Designing a minibinder against a bacterial methyltransferase, one swap at a time

The target was the methylated-DNA-protein-cysteine methyltransferase from Neptunomonas, a member of a family that repairs alkylated DNA. Every structure and every binding outcome described here was computed; none was measured.

Target sequence: MPINNNTVSYDEAIWTAVGYIPKGKVATYGQIAAIAGFPRTARAVGRALSKLPEDTQIPWFRVINAKGEISFPIDSDRYDIQKQHLEEELIIVRNGKVDLKSYRWEI

The binder was a helical minibinder of 87 residues.

Starting design: MSEEEEEFERKTRPQELAFFLFKKVAAGVSEEEAKKDYKSFSEEERKAVLEIHRNGRENLPKSLKRLRRYVERVLKVLEEVEREEAQ

The two are predicted to dock like this:
Amino acid sequence: MPINNNTVSYDEAIWTAVGYIPKGKVATYGQIAAIAGFPRTARAVGRALSKLPEDTQIPWFRVINAKGEISFPIDSDRYDIQKQHLEEELIIVRNGKVDLKSYRWEI
Amino acid sequence: MSEEEEEFERKTRPQELAFFLFKKVAAGVSEEEAKKDYKSFSEEERKAVLEIHRNGRENLPKSLKRLRRYVERVLKVLEEVEREEAQ
């Protein structure tokens, strides 16, 4: 996707921004969109992440919604997988929710 | 603007500046232009931007070689500016 002769596609920009999230921290979809330079494209972040291969090392699971919630339905496999990844990084998940005050990626 | 939105903006600006530089370098902007952009940031912004890229290099998977090369190019520019200004 040629944006201003950019050699990095929108998807690659999102993947790099997500890859920058430190272990043990989370970021919101809107935060990633803003960092990538497209602040009104939070839903497009979810689409970009859905394109990652199953064996990806990009930490998609560190991305949650603005309320601090895992976006997948609580009874879904994807919810369980994301919750497990977060807990392996010592992030507390209570009823699908992460405390952004404690865990949001901030400089 | 809500209090949450204000706090979000204050805490994400250096991350936005860091990615601005990444995108310019990836688009092939000269090292001189990238240095000029970086020098236009405040000293606090520079410190944060440098740290963000150093940590991002550590966190970005090695399998993404092309993206990692762009990150390394950004870091070269930032570190050169810091070395030059420390003299």
């Amino acid at each position: 996707m040629p944006i201003n002769n950019n050699t990095v596609s929108y998807d690659e920009a999102i993947w790099t921004a997500v890859g920058y999230i430190p272990k043990g921290k989370v970021a919101t979809y809107g935060q990633i969109a803003a960092i990538a330079g497209f602040p009104r494209t939070a839903r497009a972040v979810g689409r970009a992440l859905s394109k990652l291969p199953e064996d990806t090392q990009i930490p998609w699971f560190r991305v949650i919604n603005a309320k601090g919630e895992i976006s997948f339905p609580i009874d879904s496999d994807r919810y369980d997988i994301q919750k497990q990844h977060l807990e392996e990084e010592l992030i507390i998940v209570r009823n699908g929710k992460v405390d952004l005050k404690s865990y949001r990626w901030e400089i | 603007m809500s209090e949450e939105e204000e706090e979000f903006e204050r805490k994400t600006r250096p991350q936005e500046l860091a990615f601005f530089l990444f995108k310019k370098v990836a688009a092939g902007v000269s090292e001189e232009e990238a240095k000029k952009d970086y020098k236009s940031f405040s000293e606090e912004e520079r410190k944060a931007v440098l740290e963000i890229h150093r940590n991002g290099r550590e966190n970005l998977p090695k399998s993404l070689k092309r993206l990692r090369r762009y990150v390394e190019r950004v870091l070269k520019v930032l570190e050169e500016v810091e070395r030059e200004e420390a003299q």

In the starting model, the binder's helix 1 did most of the work. F8, Q15, F19 and F22 ran along the target, with F19 set among target residues A13, T16, A17, I35 and A36. K11 formed a salt bridge with target E106, and K23 hydrogen-bonded to the backbone of target A36. On helix 3, I52 and H53 met target Y20. A loop placed P61 and L64 against target I58, and on helix 4, R66 paired with target E12. Each step below changed the best design so far.

1. The first swap was S63V, in the loop. With it, this binder was predicted to grip the target worse, so the start stayed in place. S63 had only grazed target Q57, and V63 could not be placed reliably by the model. Valine is bulkier than serine and cannot hydrogen-bond through its side chain, which may have suited this spot poorly.

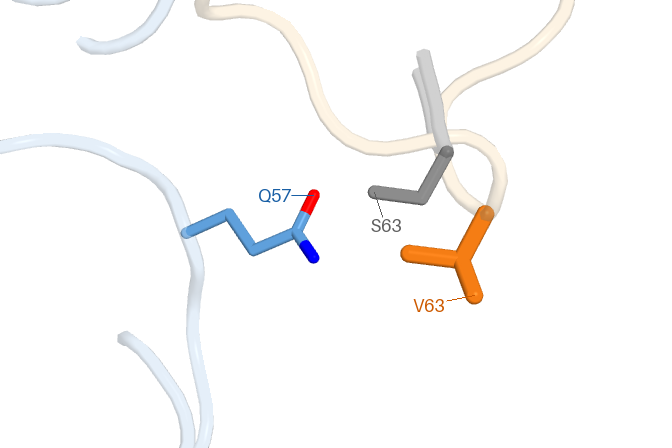
Close-up of S63V beside target Q57, with the old side chain in gray, the new one in orange and the target in blue. Throughout, dashed lines are the polar contacts of just the one model drawn; some don't hold up in repeat predictions, and the text doesn't count them.

2. Next came N59Q on helix 3 with V71Q on helix 4. Here's the takeaway for the pair: predicted binding held about steady, and the best design so far was kept. Q59 still only skimmed the target around Y20, as N59 had. Q71 kept V71's packing on target Y20 and added a hydrogen bond to it, while F19 lost its contacts with target A13 and A36. The gain and the losses may have offset each other.

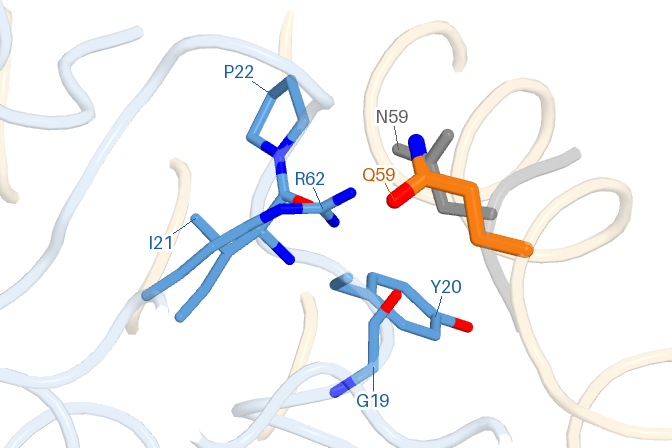
Close-up of N59Q, with target residues G19, Y20, I21, P22 and R62.

3. This step joined Q15F on helix 1 to H53M on helix 3. Bearing both substitutions, the binder was predicted to bind the target far less strongly, and neither was kept. Q15 had hydrogen-bonded to target Q31 and packed on I35 and W105; H53 had hydrogen-bonded to target Y20. Neither phenylalanine nor methionine has a side chain that can replace those hydrogen bonds, a likely part of the loss. With no dependable model of the new contacts, the two swaps could not be separated.

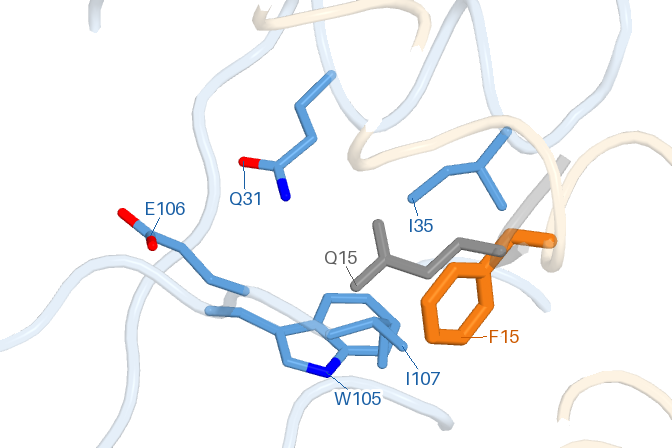
Close-up of Q15F, with target residues Q31, I35, W105, E106 and I107.

4. F19I changed the central phenylalanine of helix 1. With it, this binder was expected to grip the target about the same, and F19 remained. The smaller I19 gave up target A13, T16 and A36, held A17 and I35, and picked up Y20. Elsewhere, Q15 lost its hydrogen bond to target Q31, while N59 gained one to the backbone of Y20. Isoleucine is still nonpolar, which probably helped it stand in for phenylalanine.

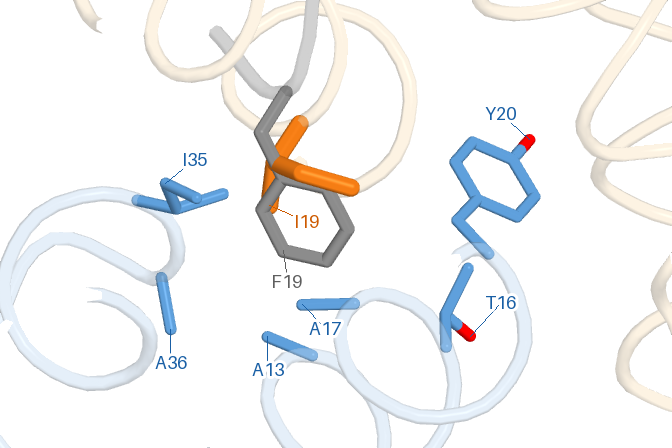
Close-up of F19I, with target residues A13, T16, A17, Y20, I35 and A36.

5. G56Y on helix 3 was paired with S63T in the loop. Here's the takeaway for the two together: predicted binding deteriorated badly, and both were dropped. G56 had lightly touched target Y20, and S63 had done the same with Q57. Neither replacement had a reliable modelled position. Tyrosine is far larger than glycine, so crowding is a reasonable suspicion, though threonine's share is unknown.

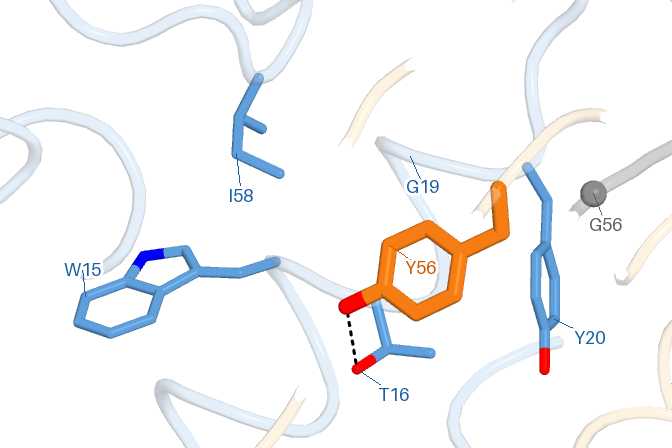
Close-up of G56Y, with target residues W15, T16, G19, Y20 and I58.

6. Q15F was then tried with G56L. Bearing these substitutions, the binder was predicted to bind the target much less strongly, and the best design so far was unchanged. Phenylalanine could not keep Q15's hydrogen bond to target Q31, and leucine put bulk where glycine had sat lightly by Y20. Either could have hurt; the model gave no trustworthy contacts for deciding between them.

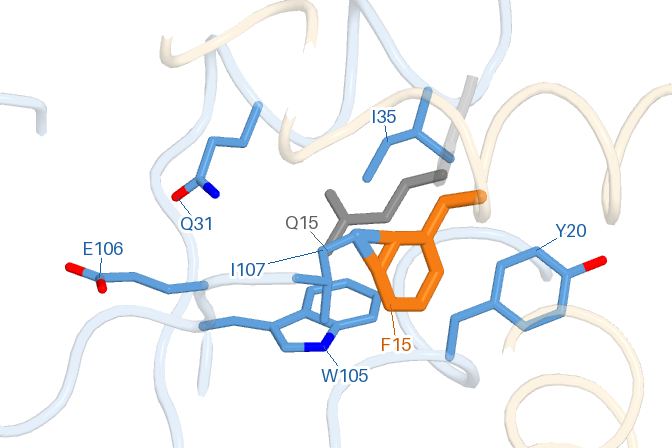
Close-up of Q15F, with target residues Y20, Q31, I35, W105, E106 and I107.

7. F8H at the start of helix 1 came with V71F on helix 4. With this pair, the binder was predicted to grip the target far worse, and F8 and V71 stayed. F8 had packed on target Q31 and R104, and V71 on Y20. Histidine is more polar than phenylalanine, and phenylalanine is bulkier than valine; either change might have been costly, but the new contacts could not be modelled with any certainty.

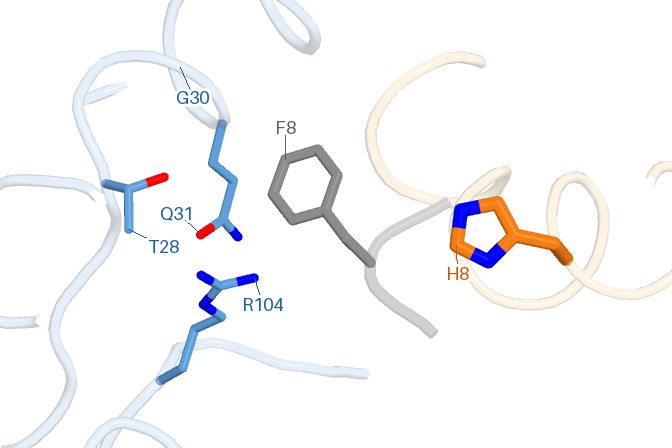
Close-up of F8H, laid onto the earlier design's pose, with target residues T28, G30, Q31 and R104.

8. T12N and F19M both fell on helix 1. Here's the takeaway for the pair: predicted binding improved by a large margin, and both were carried forward. T12 had packed on target Q31; N12 hydrogen-bonded to Q31 and also reached I35. M19 kept target A13, T16, A17 and A36 and exchanged I35 for Y20. Around them, A18 now packed on Y20, I52 on W105 and N55 on P22. A polar amide near Q31 and a nonpolar side chain in the neighbouring patch both make chemical sense, but the credit belongs to the pair.

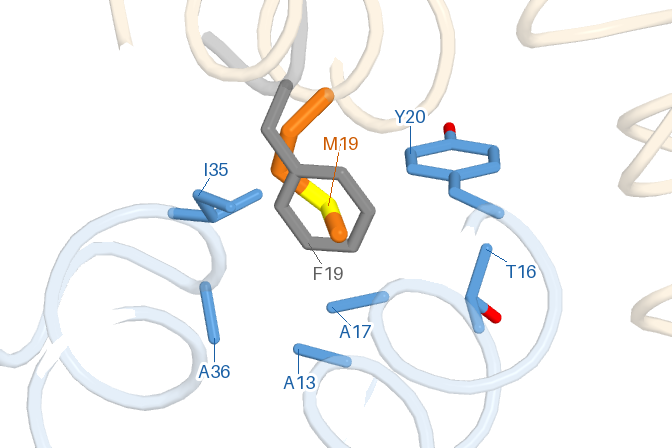
Close-up of F19M, with target residues A13, T16, A17, Y20, I35 and A36.

9. A18I and A27E, also on helix 1, came next. Bearing both, the binder was predicted to bind the target far less strongly, so the step 8 design stood. I18 actually touched more of the target, adding I35 and I107 to Y20. Yet F8 lost its packing on Q31, K11 its salt bridge with E106, and N12 its hydrogen bond to Q31. The larger side chain may have disturbed its neighbours, though A27E could have contributed.

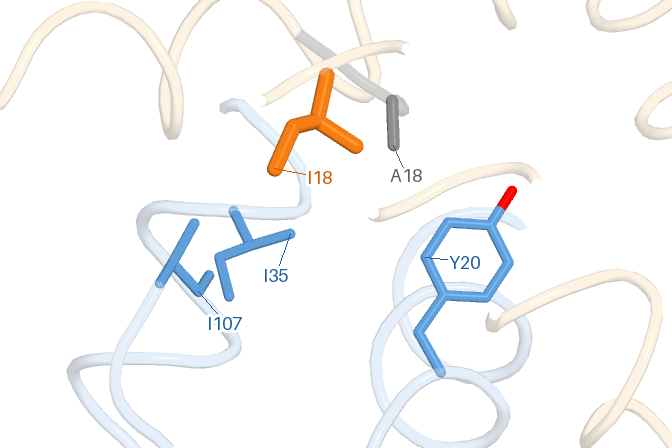
Close-up of A18I, with target residues Y20, I35 and I107.

10. Q15M was combined with L60S in the loop. With the two swaps, this binder was predicted to grip the target worse, and neither was adopted. M15 kept Q15's packing on target I35, W105 and I107 and added E106. S60, smaller and more polar, gave up L60's light contacts with W15, T16 and I58. I52 also lost W105, and H53 its packing on Y20. Those losses may explain the result, but not which swap caused them.

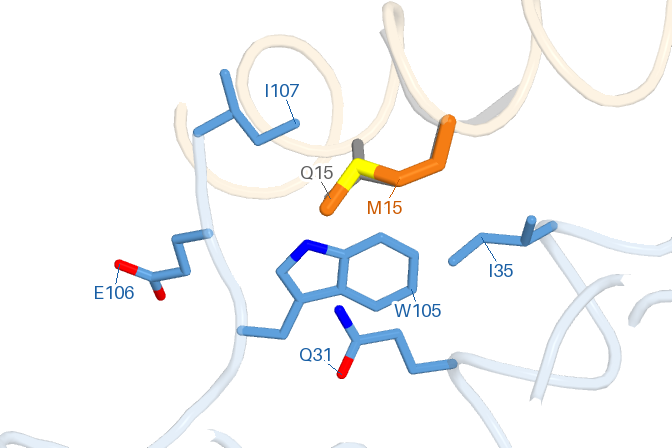
Close-up of Q15M, with target residues Q31, I35, W105, E106 and I107.

11. Q15F returned, this time with K23G. Here's the takeaway for the two: predicted binding deteriorated severely, and Q15 and K23 were retained. Glycine has no side chain with which to replace K23's hydrogen bond to the backbone of target A36, a plausible cost. The model offered no dependable contacts for either new residue, so the blame stayed shared.

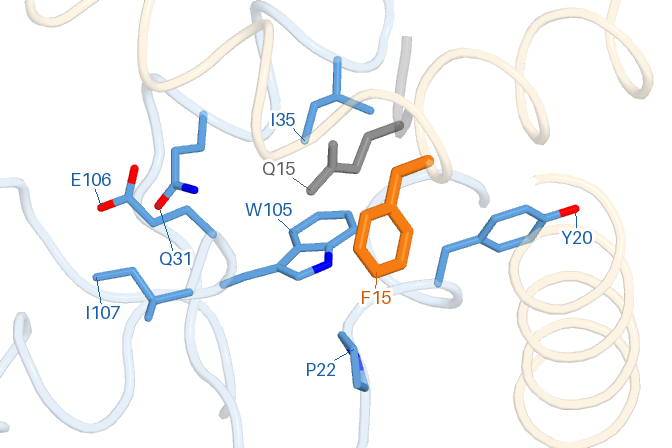
Close-up of Q15F, with target residues Y20, P22, Q31, I35, W105, E106 and I107.

12. E16F was made alone on helix 1. Bearing it, the binder was predicted to bind the target more strongly, and F16 joined N12 and M19 in the best design so far. E16 had only brushed target A34 and I35; F16 packed on both. Trading a charged side chain for a large nonpolar one probably suited those nonpolar neighbours, even though M19 lost its contact with A13.

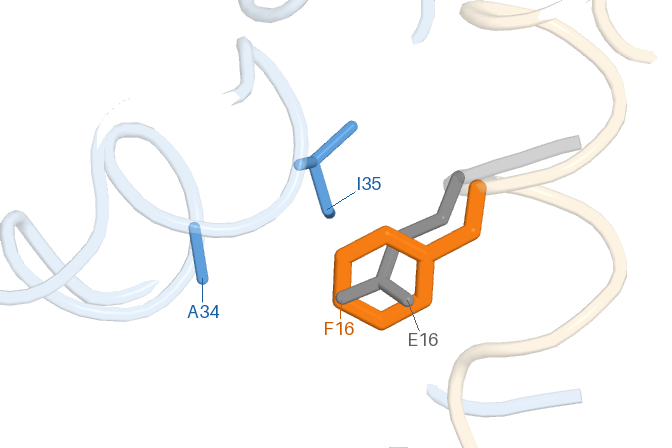
Close-up of E16F, with target residues A34 and I35.

13. The binder's own A34, on helix 2, became leucine (A34L), together with V71A on helix 4. With both, this binder was predicted to grip the target worse, and they were set aside. L34 had no steady contact with the target, just like the alanine before it, and A71 only grazed Y20. M19 exchanged target A36 for A13, and N55 lost P22. These small shifts don't clearly explain the predicted drop.

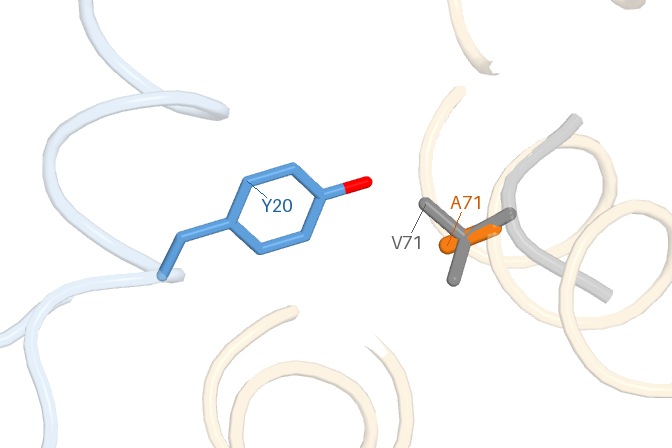
Close-up of V71A, with target residue Y20.

14. Q15V and K24I were tried together on helix 1. Here's the takeaway for this pair: predicted binding deteriorated greatly, and the best design so far held. V15, shorter than glutamine, still packed on target I35 and W105 but lost I107. A48 lost I107 as well. K24 had no steady contact before or after. Less reach at position 15 may have mattered, but K24I was not tested apart from it.

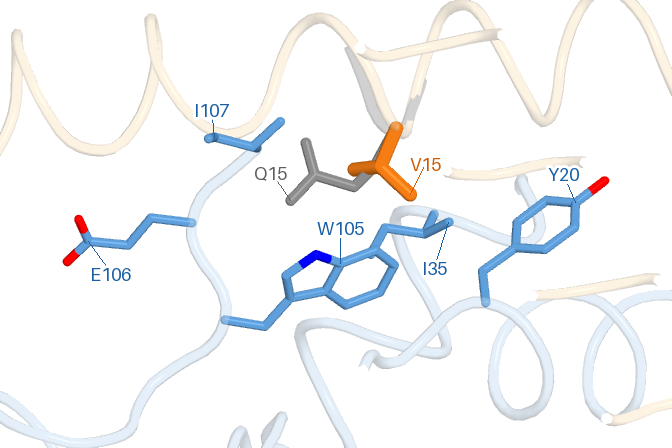
Close-up of Q15V, with target residues Y20, I35, W105, E106 and I107.

15. L60F in the loop was joined by L78A on helix 4. Bearing this pair, the binder was predicted to bind the target less strongly, and L60 and L78 remained. F60 packed on target T16, G19 and I58, more firmly than L60 had. But neighbouring P61 lost Q57 and I58, perhaps displaced by the larger ring. Position 78 had no steady contact either way.

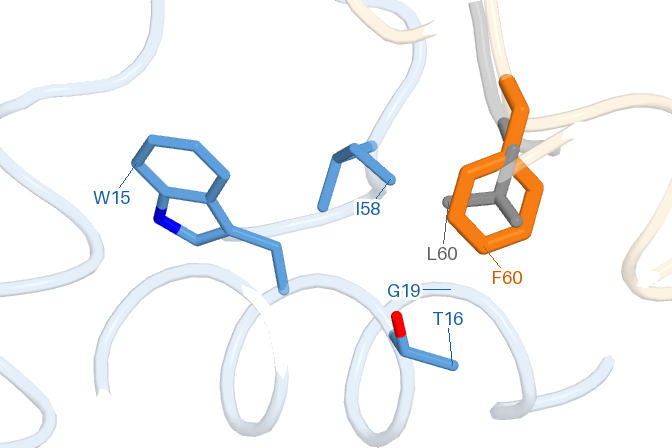
Close-up of L60F, with target residues W15, T16, G19 and I58.

16. H53Y, on helix 3, was made alone. With it, this binder was predicted to grip the target worse, and H53 was kept. Y53 retained both the hydrogen bond to target Y20 and the packing on it. N55 lost P22, while L64 gained I58 and L67 gained W15. The contacts don't explain the result.

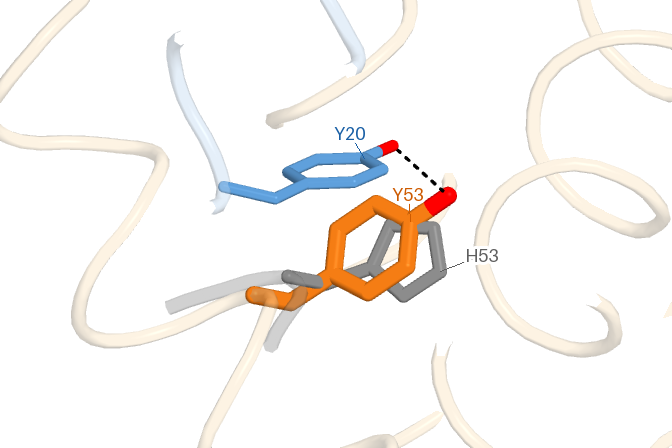
Close-up of H53Y, with target residue Y20.

The overall best was therefore the step 12 design, carrying T12N, F19M and E16F, and it was predicted to bind far more strongly than the start.

Final design: MSEEEEEFERKNRPQFLAMFLFKKVAAGVSEEEAKKDYKSFSEEERKAVLEIHRNGRENLPKSLKRLRRYVERVLKVLEEVEREEAQ

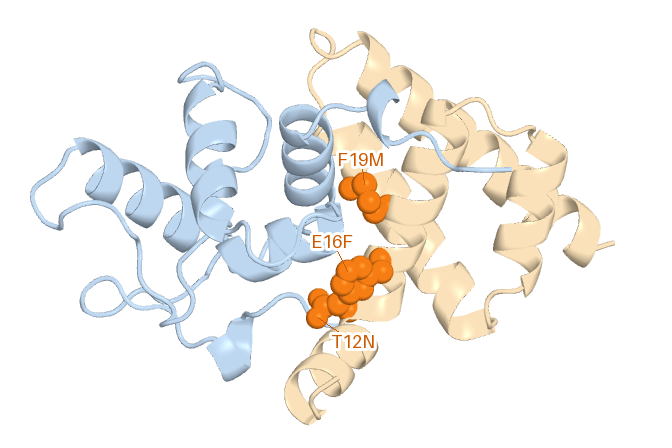
The whole final complex, with the target in pale blue, the binder in pale orange and the changed side chains as orange spheres.

What does this target want from a binder? The predictions favor a helix 1 that is nonpolar where it meets target A34, I35 and the patch around T16 and A17. Position 16 gives the cleanest lesson: phenylalanine, tested on its own, was predicted to beat glutamate. Position 19 wants a nonpolar side chain; isoleucine was predicted to roughly match phenylalanine, and methionine belonged to the pair with the large predicted gain. Asparagine at 12, from that same pair, appears to suit target Q31.

Q15 is best left alone: phenylalanine, methionine and valine all came with predicted losses, though always beside a second swap. H53 also looks worth keeping, since tyrosine alone was predicted to be worse. K23 and R66 offer polar contacts to the backbone of target A36 and to target E12; K23 was tested only in a pair, and R66 not at all.

The predictions also advise against bulk at G56 and A18, and against changing S63 or L60, with valine at 63 the only one of these tested alone. The broader lesson is that added contact is not enough: I18 and F60 both touched more of the target, yet their designs lost contacts elsewhere and were predicted to bind worse.